The target was a BLUF protein (sensor of blue light using FAD) from Paracoccus: MNAHSFVLYRSETSLTPKSDVTRAMIGCARRSNLEQSLTGFLHHDDGIFFHWLEGDGDNLSLTMERIGRDPRHRNLVTLASGPLPQRRFPDCPMGYSTQSDYSLLRWMADHAVTVREQSAYAMALLSFLEERAGTPGHCQTGSQPSRSIWRAKASM

The starting design was a minibinder of 81 residues: SKAERIIRRLVLIAVFYAGMKSDKELYNTLDSSYPANSPDFSDEERKIWKKIIELLIELVRESDMNPLEIYETLVKELEKQ

Structure prediction before any mutation:
């Protein structure tokens, strides 16, 4: 079993969903995650980020330190973290959805989510993010085209 | 609207922290997340938002409402102000 870990966190942001600035941030995060072999999914629900990030424990820890210093995130709180025997988003370096794609409040109502225990709530959020990742168009890989050609340079 | 966006944010915070925090801790978290720190809010508006936060905590702790029902209830309560 690889030493994979996960972090599920929320934070507050002033970024507008799907704005050019937000898309640029997502693109940078996707490239960084590809380089660090991290995968995950970010849901942006009007001023709040909900993010599951997973991969190698050391790379994940370094990435979480960078996120914690990023002024675009305020009041960052880890909701759950721990060892991860198998990736939950293996084909998704940086998935992204917003409340206009599907509102988290609506999803919770549709699935009769109740708050009995913290772990049950974190699992509900993970289920929501996994469902968003299964929707076509949310798990873009290499939508930033320039980087992928560099990997082919090894031929002579 | 701005008010609806604030209520959505507060509900999502409360729903995720209800099982992790005491009522005092949850209140402080909610109060610090938007209304108490906004220079755009008058003292009277801040009083209204504190009442909304108190109602939110009550609904999360003591009602059978789902998060969307809680959201809709708070929007209606704010409209009475």
């Amino acid at each position: 079993m690889n030493a994979h870990s996960f972090v599920l966190y929320r934070s507050e942001t002033s970024l507008t969903p799907k704005s050019d600035v937000t898309r640029a941030m997502i693109g940078c995060a996707r490239r960084s995650n590809l380089e660090q072999s991290l995968t995950g999914f970010l849901h942006h629900d009007d001023g709040i980020f909900f993010h599951w990030l997973e991969g190698d424990g050391d790379n994940l820890s370094l990435t979480m330190e960078r996120i914690g210093r990023d002024p675009r995130h305020r009041n960052l709180v880890t909701l759950a973290s721990g060892p991860l025997p198998q990736r939950r988003f293996p084909d998704c370096p940086m998935g992204y959805s917003t409340q206009s794609d599907y509102s988290l409040l609506r999803w919770m109502a549709d699935h009769a989510v109740t708050v009995r225990e913290q772990s049950a709530y974190a699992m509900a959020l993970l289920s929501f993010l996994e469902e968003r990742a299964g929707t076509p168009g949310h798990c873009q890989t290499g939508s930033q085209p320039s980087r992928s050609i560099w990997r082919a340079k090894a031929s002579m | 609207s701005k008010a609806e966006r604030i209520i959505r944010r507060l509900v999502l915070i409360a729903v995720f922290y209800a099982g992790m925090k005491s009522d005092k801790e949850l209140y402080n978290t909610l109060d610090s997340s938007y209304p108490a720190n906004s220079p755009d809010f008058s003292d009277e508006e801040r009083k209204i938002w504190k009442k909304i936060i108190e109602l939110l905590i009550e609904l999360v702790r003591e009602s059978d409402m789902n998060p969307l029902e809680i959201y809709e209830t708070l929007v209606k309560e704010l409209e009475k102000q």

At the site, the binder's first helix lay across target strand residues, including Arg10, Asp45 and Ile48, and target helix residues, including Leu104, Leu105, Met108 and Tyr121. The binder's fourth helix also rested on this helical surface. All structures and binding effects described here were computed, not measured.

Each variant was made from the best design so far, called the parent sequence. Below, residues belong to the binder unless marked as the target's.

## Variant 1: positions 5, 8 and 33

Consider Arg5 to Ile, Arg8 to Gln and Ser33 to Arg. Relative to the parent sequence, predicted affinity was lowered, and the swaps were dropped. Arg8 had formed a salt bridge with target Asp45 and rested against target Leu105, while Arg5 and Ser33 only grazed the target. The variant could not be placed reliably, so lost charge pairing was only a possible cause.

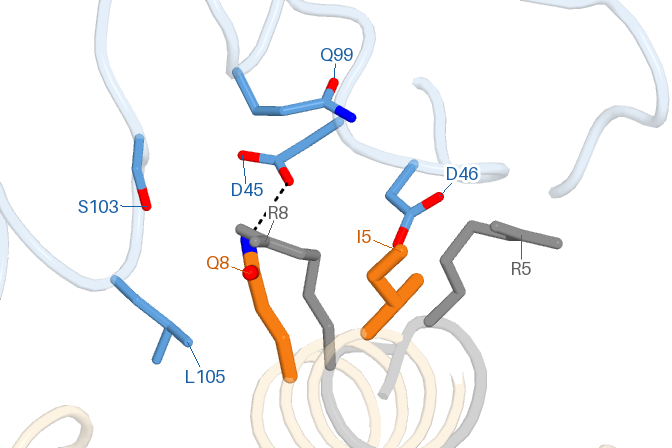
Arg8 to Gln and Arg5 to Ile near target Asp45, Asp46 and Leu105, with old side chains gray, new ones orange and target residues blue. The close-ups each come from a single predicted structure, whose polar contacts are dashed; the description keeps to bonds found in a majority of the models.

## Variant 2: positions 12, 67 and 68

Leu12 to Ile, Pro67 to His and Leu68 to Gln were predicted to be affinity-reducing and were not kept. Leu12 had nestled among target Asp45, Ile48, Leu104 and Leu105. On the fourth helix, Pro67 had met target Met108, and Leu68 target Arg106 and Ala109. No dependable complex emerged, but reshaped or more polar side chains may have spoiled this packing.

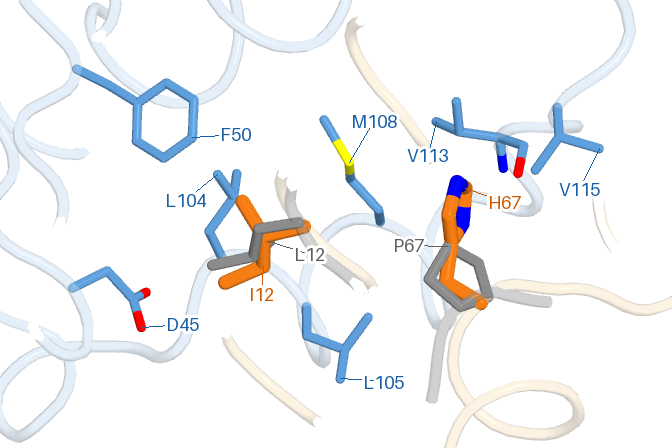
Leu12 to Ile and Pro67 to His near target Leu104, Leu105 and Met108.

## Variant 3: positions 8, 12 and 20

As for Arg8 to Asp, Leu12 to Glu and Met20 to Phe, the binder was predicted to bind worse, and the parent sequence stood. Its position on the target was uncertain, including whether Phe20 inherited the loop contact of Met20 with target Gln118. Plausibly, target Asp45 repelled the new acids, and Glu12 suited the neighboring target leucines poorly.

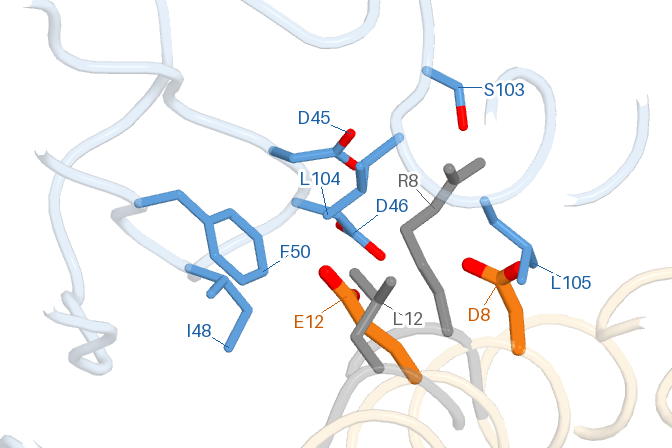
Leu12 to Glu and Arg8 to Asp near target Asp45, Ile48 and Leu105.

## Variant 4: positions 8 and 15

Consider Arg8 to Lys and Val15 to Met. Predicted affinity was neither raised nor lowered, so neither was adopted. Lys8 kept the salt bridge to target Asp45 and added target Asp46, while Met15 touched target Met108, Val115 and Tyr121 as valine had. Similar chemistry apparently sufficed, although Leu12 lost contact with target Asp45, and Leu68 with target Arg106.

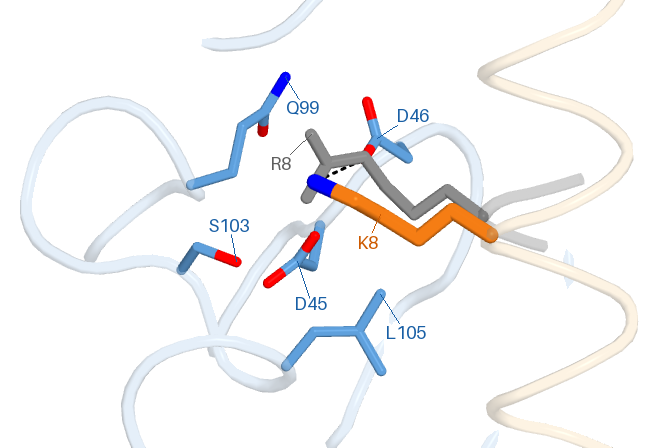
Arg8 to Lys near target Asp45, Asp46 and Leu105.

## Variant 5: positions 16 and 17

Phe16 to Tyr and Tyr17 to Glu, both in the first helix, were computed to be affinity-enhancing and entered the parent sequence. Tyr16 retained contact with target Leu79 and Tyr121, hydrogen-bonded to the latter's backbone, and reached target Phe50, Met108 and Leu125. Glu17 replaced a hydrogen bond to target Arg10 with a salt bridge. Either swap could have outweighed the new proximity of positive Lys21 to that arginine.

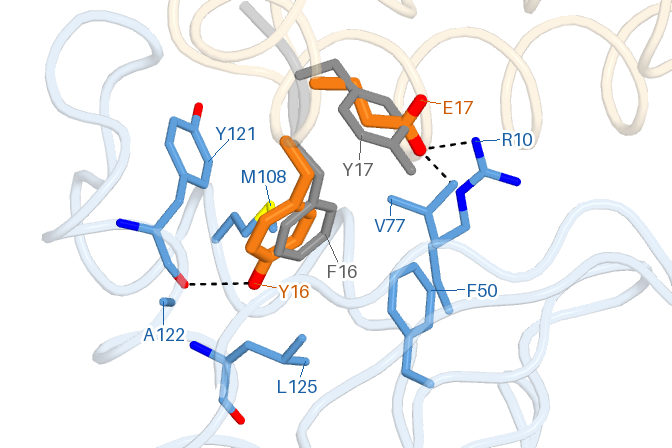
Phe16 to Tyr and Tyr17 to Glu near target Arg10, Phe50 and Tyr121.

## Variant 6: positions 13 and 16

As for Ile13 to Leu and Tyr16 to Arg, modelled binding ended up far worse, and both were discarded. Ile13 had lain against target Arg10 and Ile48. There was no trustworthy pose to inspect, but putting a charge in the hydrophobic pocket that had held Tyr16 was probably costly.

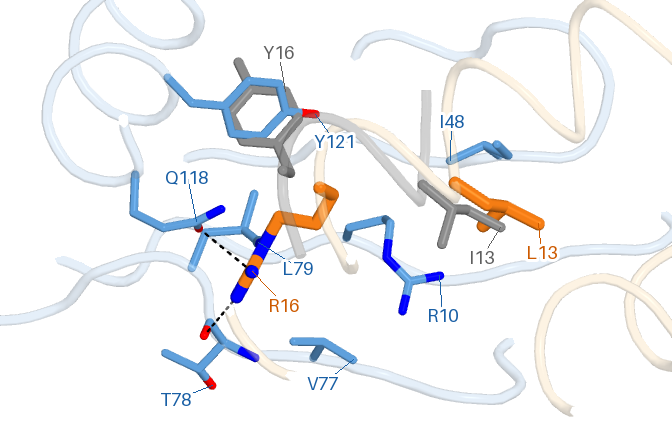
Tyr16 to Arg and Ile13 to Leu near target Arg10, Ile48, Leu79 and Tyr121.

## Variant 7: positions 9 and 70

Consider Arg9 to Lys and Ile70 to Met. Computed affinity hardly moved, leaving the parent sequence in place. Lys9 stayed against target Ile48 and paired with target Glu12, but also approached the positive target Arg74. Met70 lost a marginal contact with target Val115, Tyr16 its hydrogen bond, and Asn66 its contact with target Ala109. Gains and losses may have cancelled.

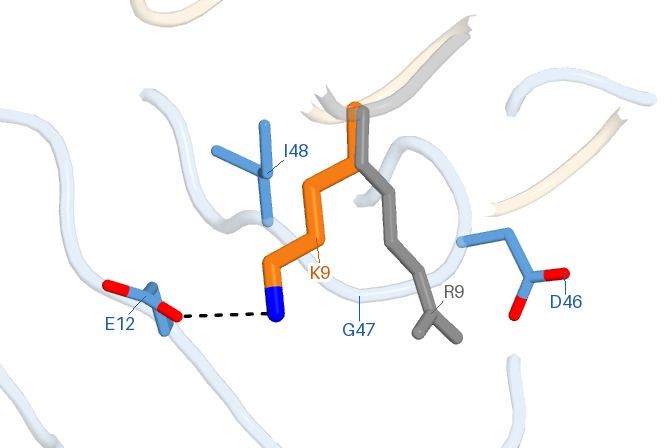
Arg9 to Lys near target Glu12 and Ile48.

## Variant 8: positions 8 and 32

Arg8 to Lys and Ser32 to Tyr were affinity-neutral in the prediction and were not carried forward. Lys8 again paired with target Asp45 and Asp46, though Arg5 lost its bridge to the latter and Tyr16 lost its hydrogen bond. In the second helix, Tyr32 exchanged a backbone hydrogen bond to target Arg74 for packing against target Asn75. The trade seemed roughly even.

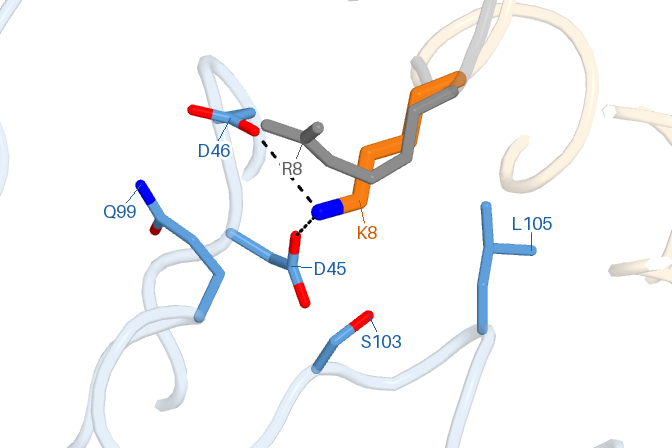
Arg8 to Lys beside target Asp45, Asp46 and Leu105.

## Variant 9: positions 16 and 33

As for Tyr16 to Phe and Ser33 to Ile, the binder was predicted to bind far better and became the parent sequence. The restored Phe16 lost tyrosine's hydrogen bond but kept its packing, added target Leu104, and hydrogen-bonded through its backbone to target Gln118. Ile33 only brushed target Glu12, to which serine had hydrogen-bonded. The pocket may have preferred a ring without a hydroxyl, but the contacts did not fully explain so large a gain.

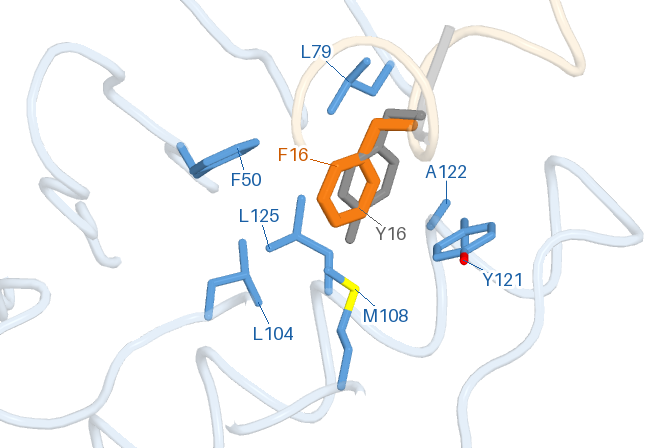
Tyr16 to Phe among target Phe50, Leu104, Met108 and Tyr121.

## Variant 10: positions 17 and 33

Consider Glu17 to Gln and Ile33 to Ala. Predicted affinity was sharply lowered, and the variant was dropped. Gln17 still touched target Val77 but offered target Arg10 only a hydrogen bond, while Ala33 remained peripheral. Because glutamine is nearly glutamate's shape without its charge, the lost salt bridge was the likelier cause, though Ala33 could have contributed.

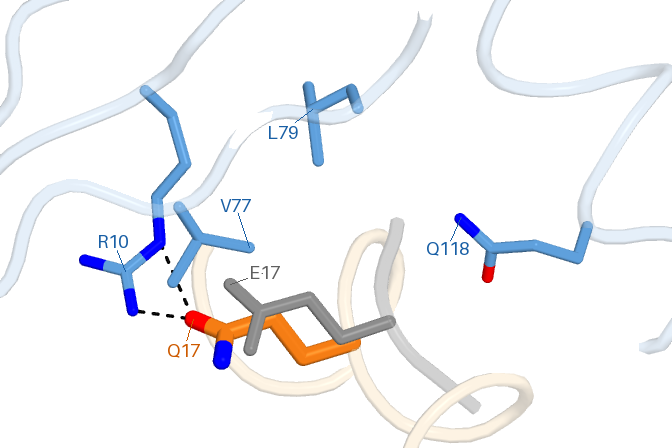
Glu17 to Gln near target Arg10 and Val77.

## Variant 11: positions 13 and 17

Ile13 to Lys and Glu17 to Met were predicted to be strongly affinity-reducing and were set aside. Lys13 paired with target Glu12 but left target Ile48 and put a positive charge beside target Arg10. Met17 scarcely reached that arginine, so attraction there had probably turned into repulsion. Phe16 also lost its backbone hydrogen bond.

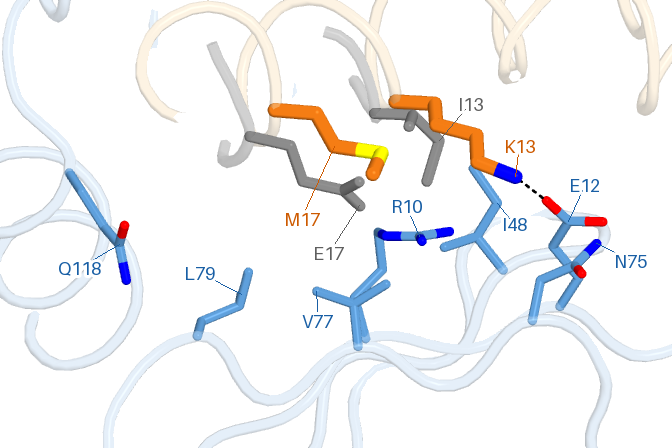
Ile13 to Lys and Glu17 to Met near target Arg10, Glu12 and Ile48.

## Variant 12: positions 9, 17 and 60

As for Arg9 to Ser, Glu17 to Thr and Val60 to Ile, computed binding ended up far worse, and none was kept. Ser9 still touched target Ile48 but lost the salt bridge and hydrogen bond that Arg9 by then made with target Asp46. Thr17 lost the bridge to target Arg10. Ile60, in the third helix, settled against target Val115, and Arg8 regained target Asp45, apparently without making up the difference.

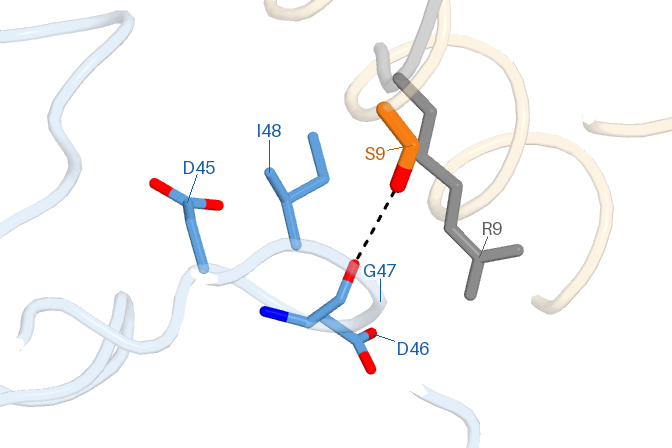
Arg9 to Ser near target Asp46 and Ile48.

## Variant 13: positions 12 and 17

Consider Leu12 to Val and Glu17 to Val. Modelled affinity fell far below that of the parent sequence, which was retained. The shorter Val12 no longer reached target Asp45 or Leu104, and Val17 could not form a salt bridge with target Arg10. Phe16 also lost target Leu79 and Gln118, although Val15 gained target Met108. Looser packing and lost charge pairing may both have mattered.

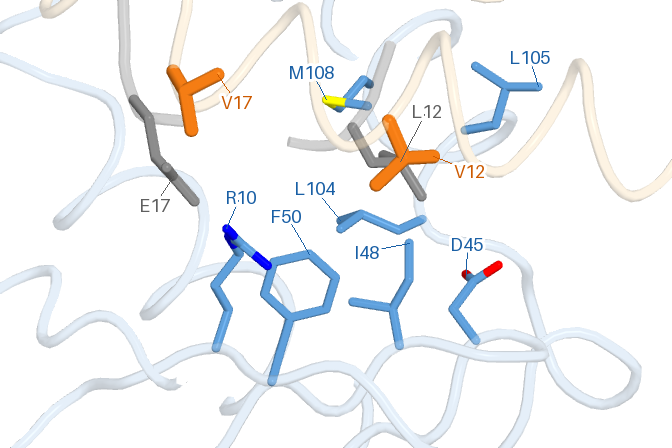
Leu12 to Val and Glu17 to Val near target Arg10, Ile48, Phe50 and Leu104.

## Variant 14: positions 5 and 12

Arg5 to Tyr and Leu12 to Ser were computed to be strongly affinity-reducing and were discarded. Tyr5 traded a salt bridge with target Asp46 for packing and a hydrogen bond to its backbone. Small, polar Ser12 merely skimmed target Ile48, Phe50 and Leu105, probably leaving that hydrophobic patch poorly covered. Glu17 slipped off target Val77, and new Arg9 contacts, including a bridge to target Glu12, did not rescue the variant.

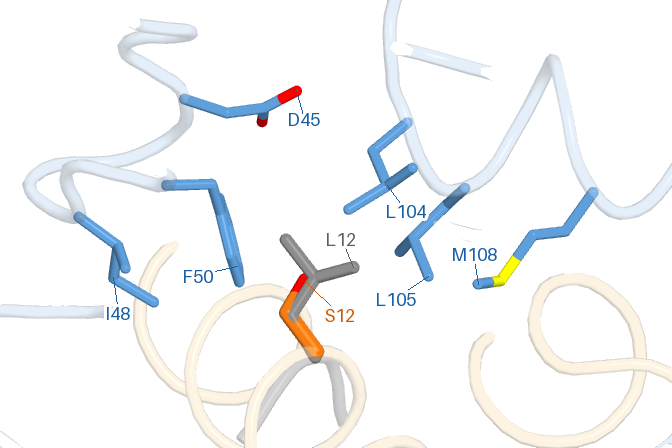
Leu12 to Ser near target Ile48, Phe50 and Leu105.

## Variant 15: positions 32, 36 and 37

As for Ser32 to Gly, Ala36 to Phe and Asn37 to Phe, the binder was predicted to bind better, and all three joined the parent sequence. Just before the swaps, none of these second-helix positions had a stable contact. Now the Gly32 backbone hydrogen-bonded to target Arg74, Phe36 lay against target Glu12, Thr13 and Arg74, and Phe37 covered target Gly47. Together they seemed to extend the interface over the target's loops, which large rings could reach.

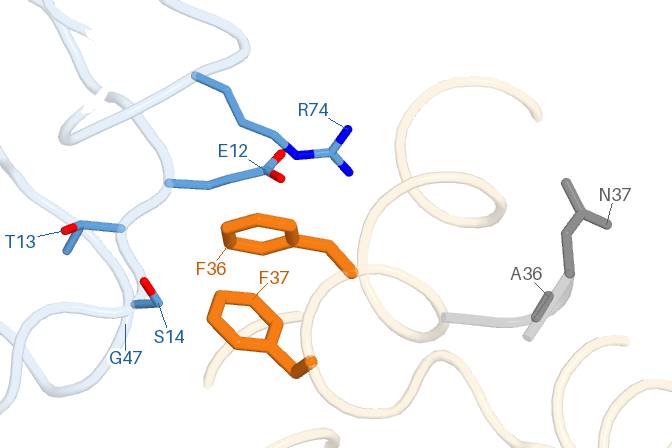
Ala36 to Phe and Asn37 to Phe near target Glu12, Thr13, Gly47 and Arg74, with the old binder laid onto the new pose.

## Variant 16: positions 17, 29 and 37

Consider Glu17 to Trp, Thr29 to Tyr and Phe37 to Asn. Predicted affinity was greatly lowered, so the parent sequence stood. Trp17 leaned on target Arg10 without balancing its charge, Asn37 let go of target Gly47, and Arg9 lost its hold on target Asp46. A new hydrogen bond from Tyr29 to target Glu12 was apparently poor compensation.

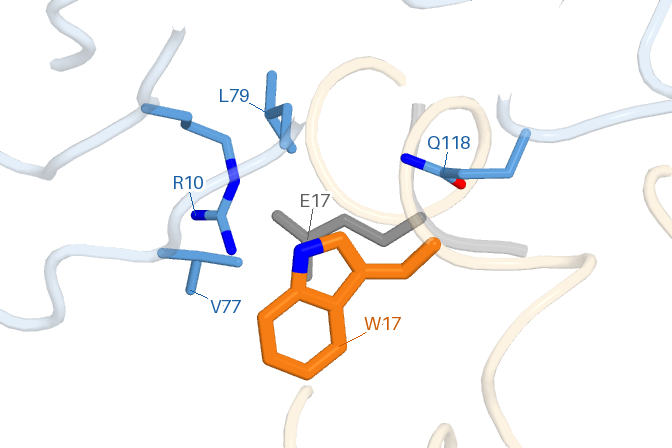
Glu17 to Trp near target Arg10 and Val77.

## Variant 17: positions 16 and 68

Phe16 to Gln and Leu68 to Phe were strongly affinity-reducing in the prediction and were not adopted. Gln16 touched target Leu79 and Tyr121 but gave up target Phe50, Leu104, Met108 and Leu125. Phe68 met target Leu105 and Ala109 just as leucine had, which pointed to the underfilled pocket at position 16 as the main cost.

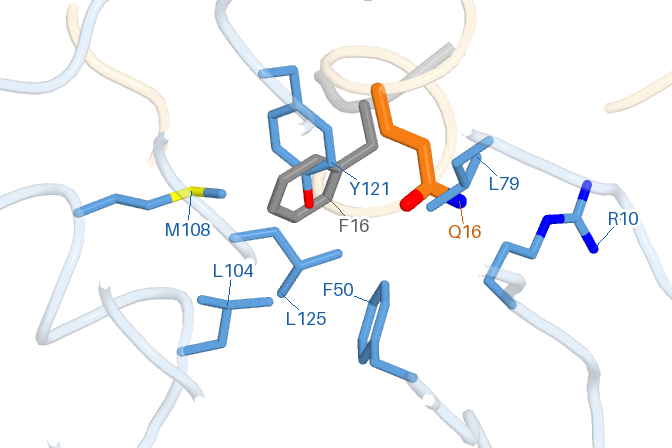
Phe16 to Gln among target Phe50, Leu79, Met108 and Tyr121.

## The final design and its lessons

The best design was variant 15, with far better predicted binding than the start. It carried Tyr17 to Glu, Ser32 to Gly, Ser33 to Ile, Ala36 to Phe and Asn37 to Phe.

Its sequence was: SKAERIIRRLVLIAVFEAGMKSDKELYNTLDGIYPFFSPDFSDEERKIWKKIIELLIELVRESDMNPLEIYETLVKELEKQ

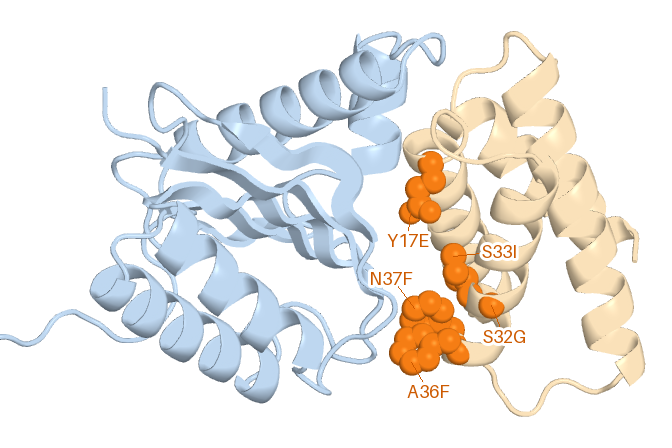
The whole final complex, with the target pale blue, the binder pale orange and side chains that differ from the start as orange spheres.

No swap was tested alone, so each position's preference was an inference. The predictions favored a hydrophobic center on the first helix, with leucine at 12 against target Ile48, Phe50, Leu104 and Leu105, and phenylalanine at 16 reaching target Met108, Tyr121 and Leu125. Around it they favored complementary charges: glutamate at 17 facing target Arg10, and positive residues at 5, 8 and 9 near target Asp45 and Asp46, with lysine tolerated at 8 or 9. On the second helix, the favored set was glycine at 32, isoleucine at 33 and aromatic rings at 36 and 37.

The changes to avoid, according to the predictions, were shrinking or reshaping Leu12, making that position polar, replacing the ring at 16 with a polar or charged chain, and removing positive charge near the target's aspartates. The most repeated warning concerned Glu17: every variant that replaced it was predicted to bind far worse.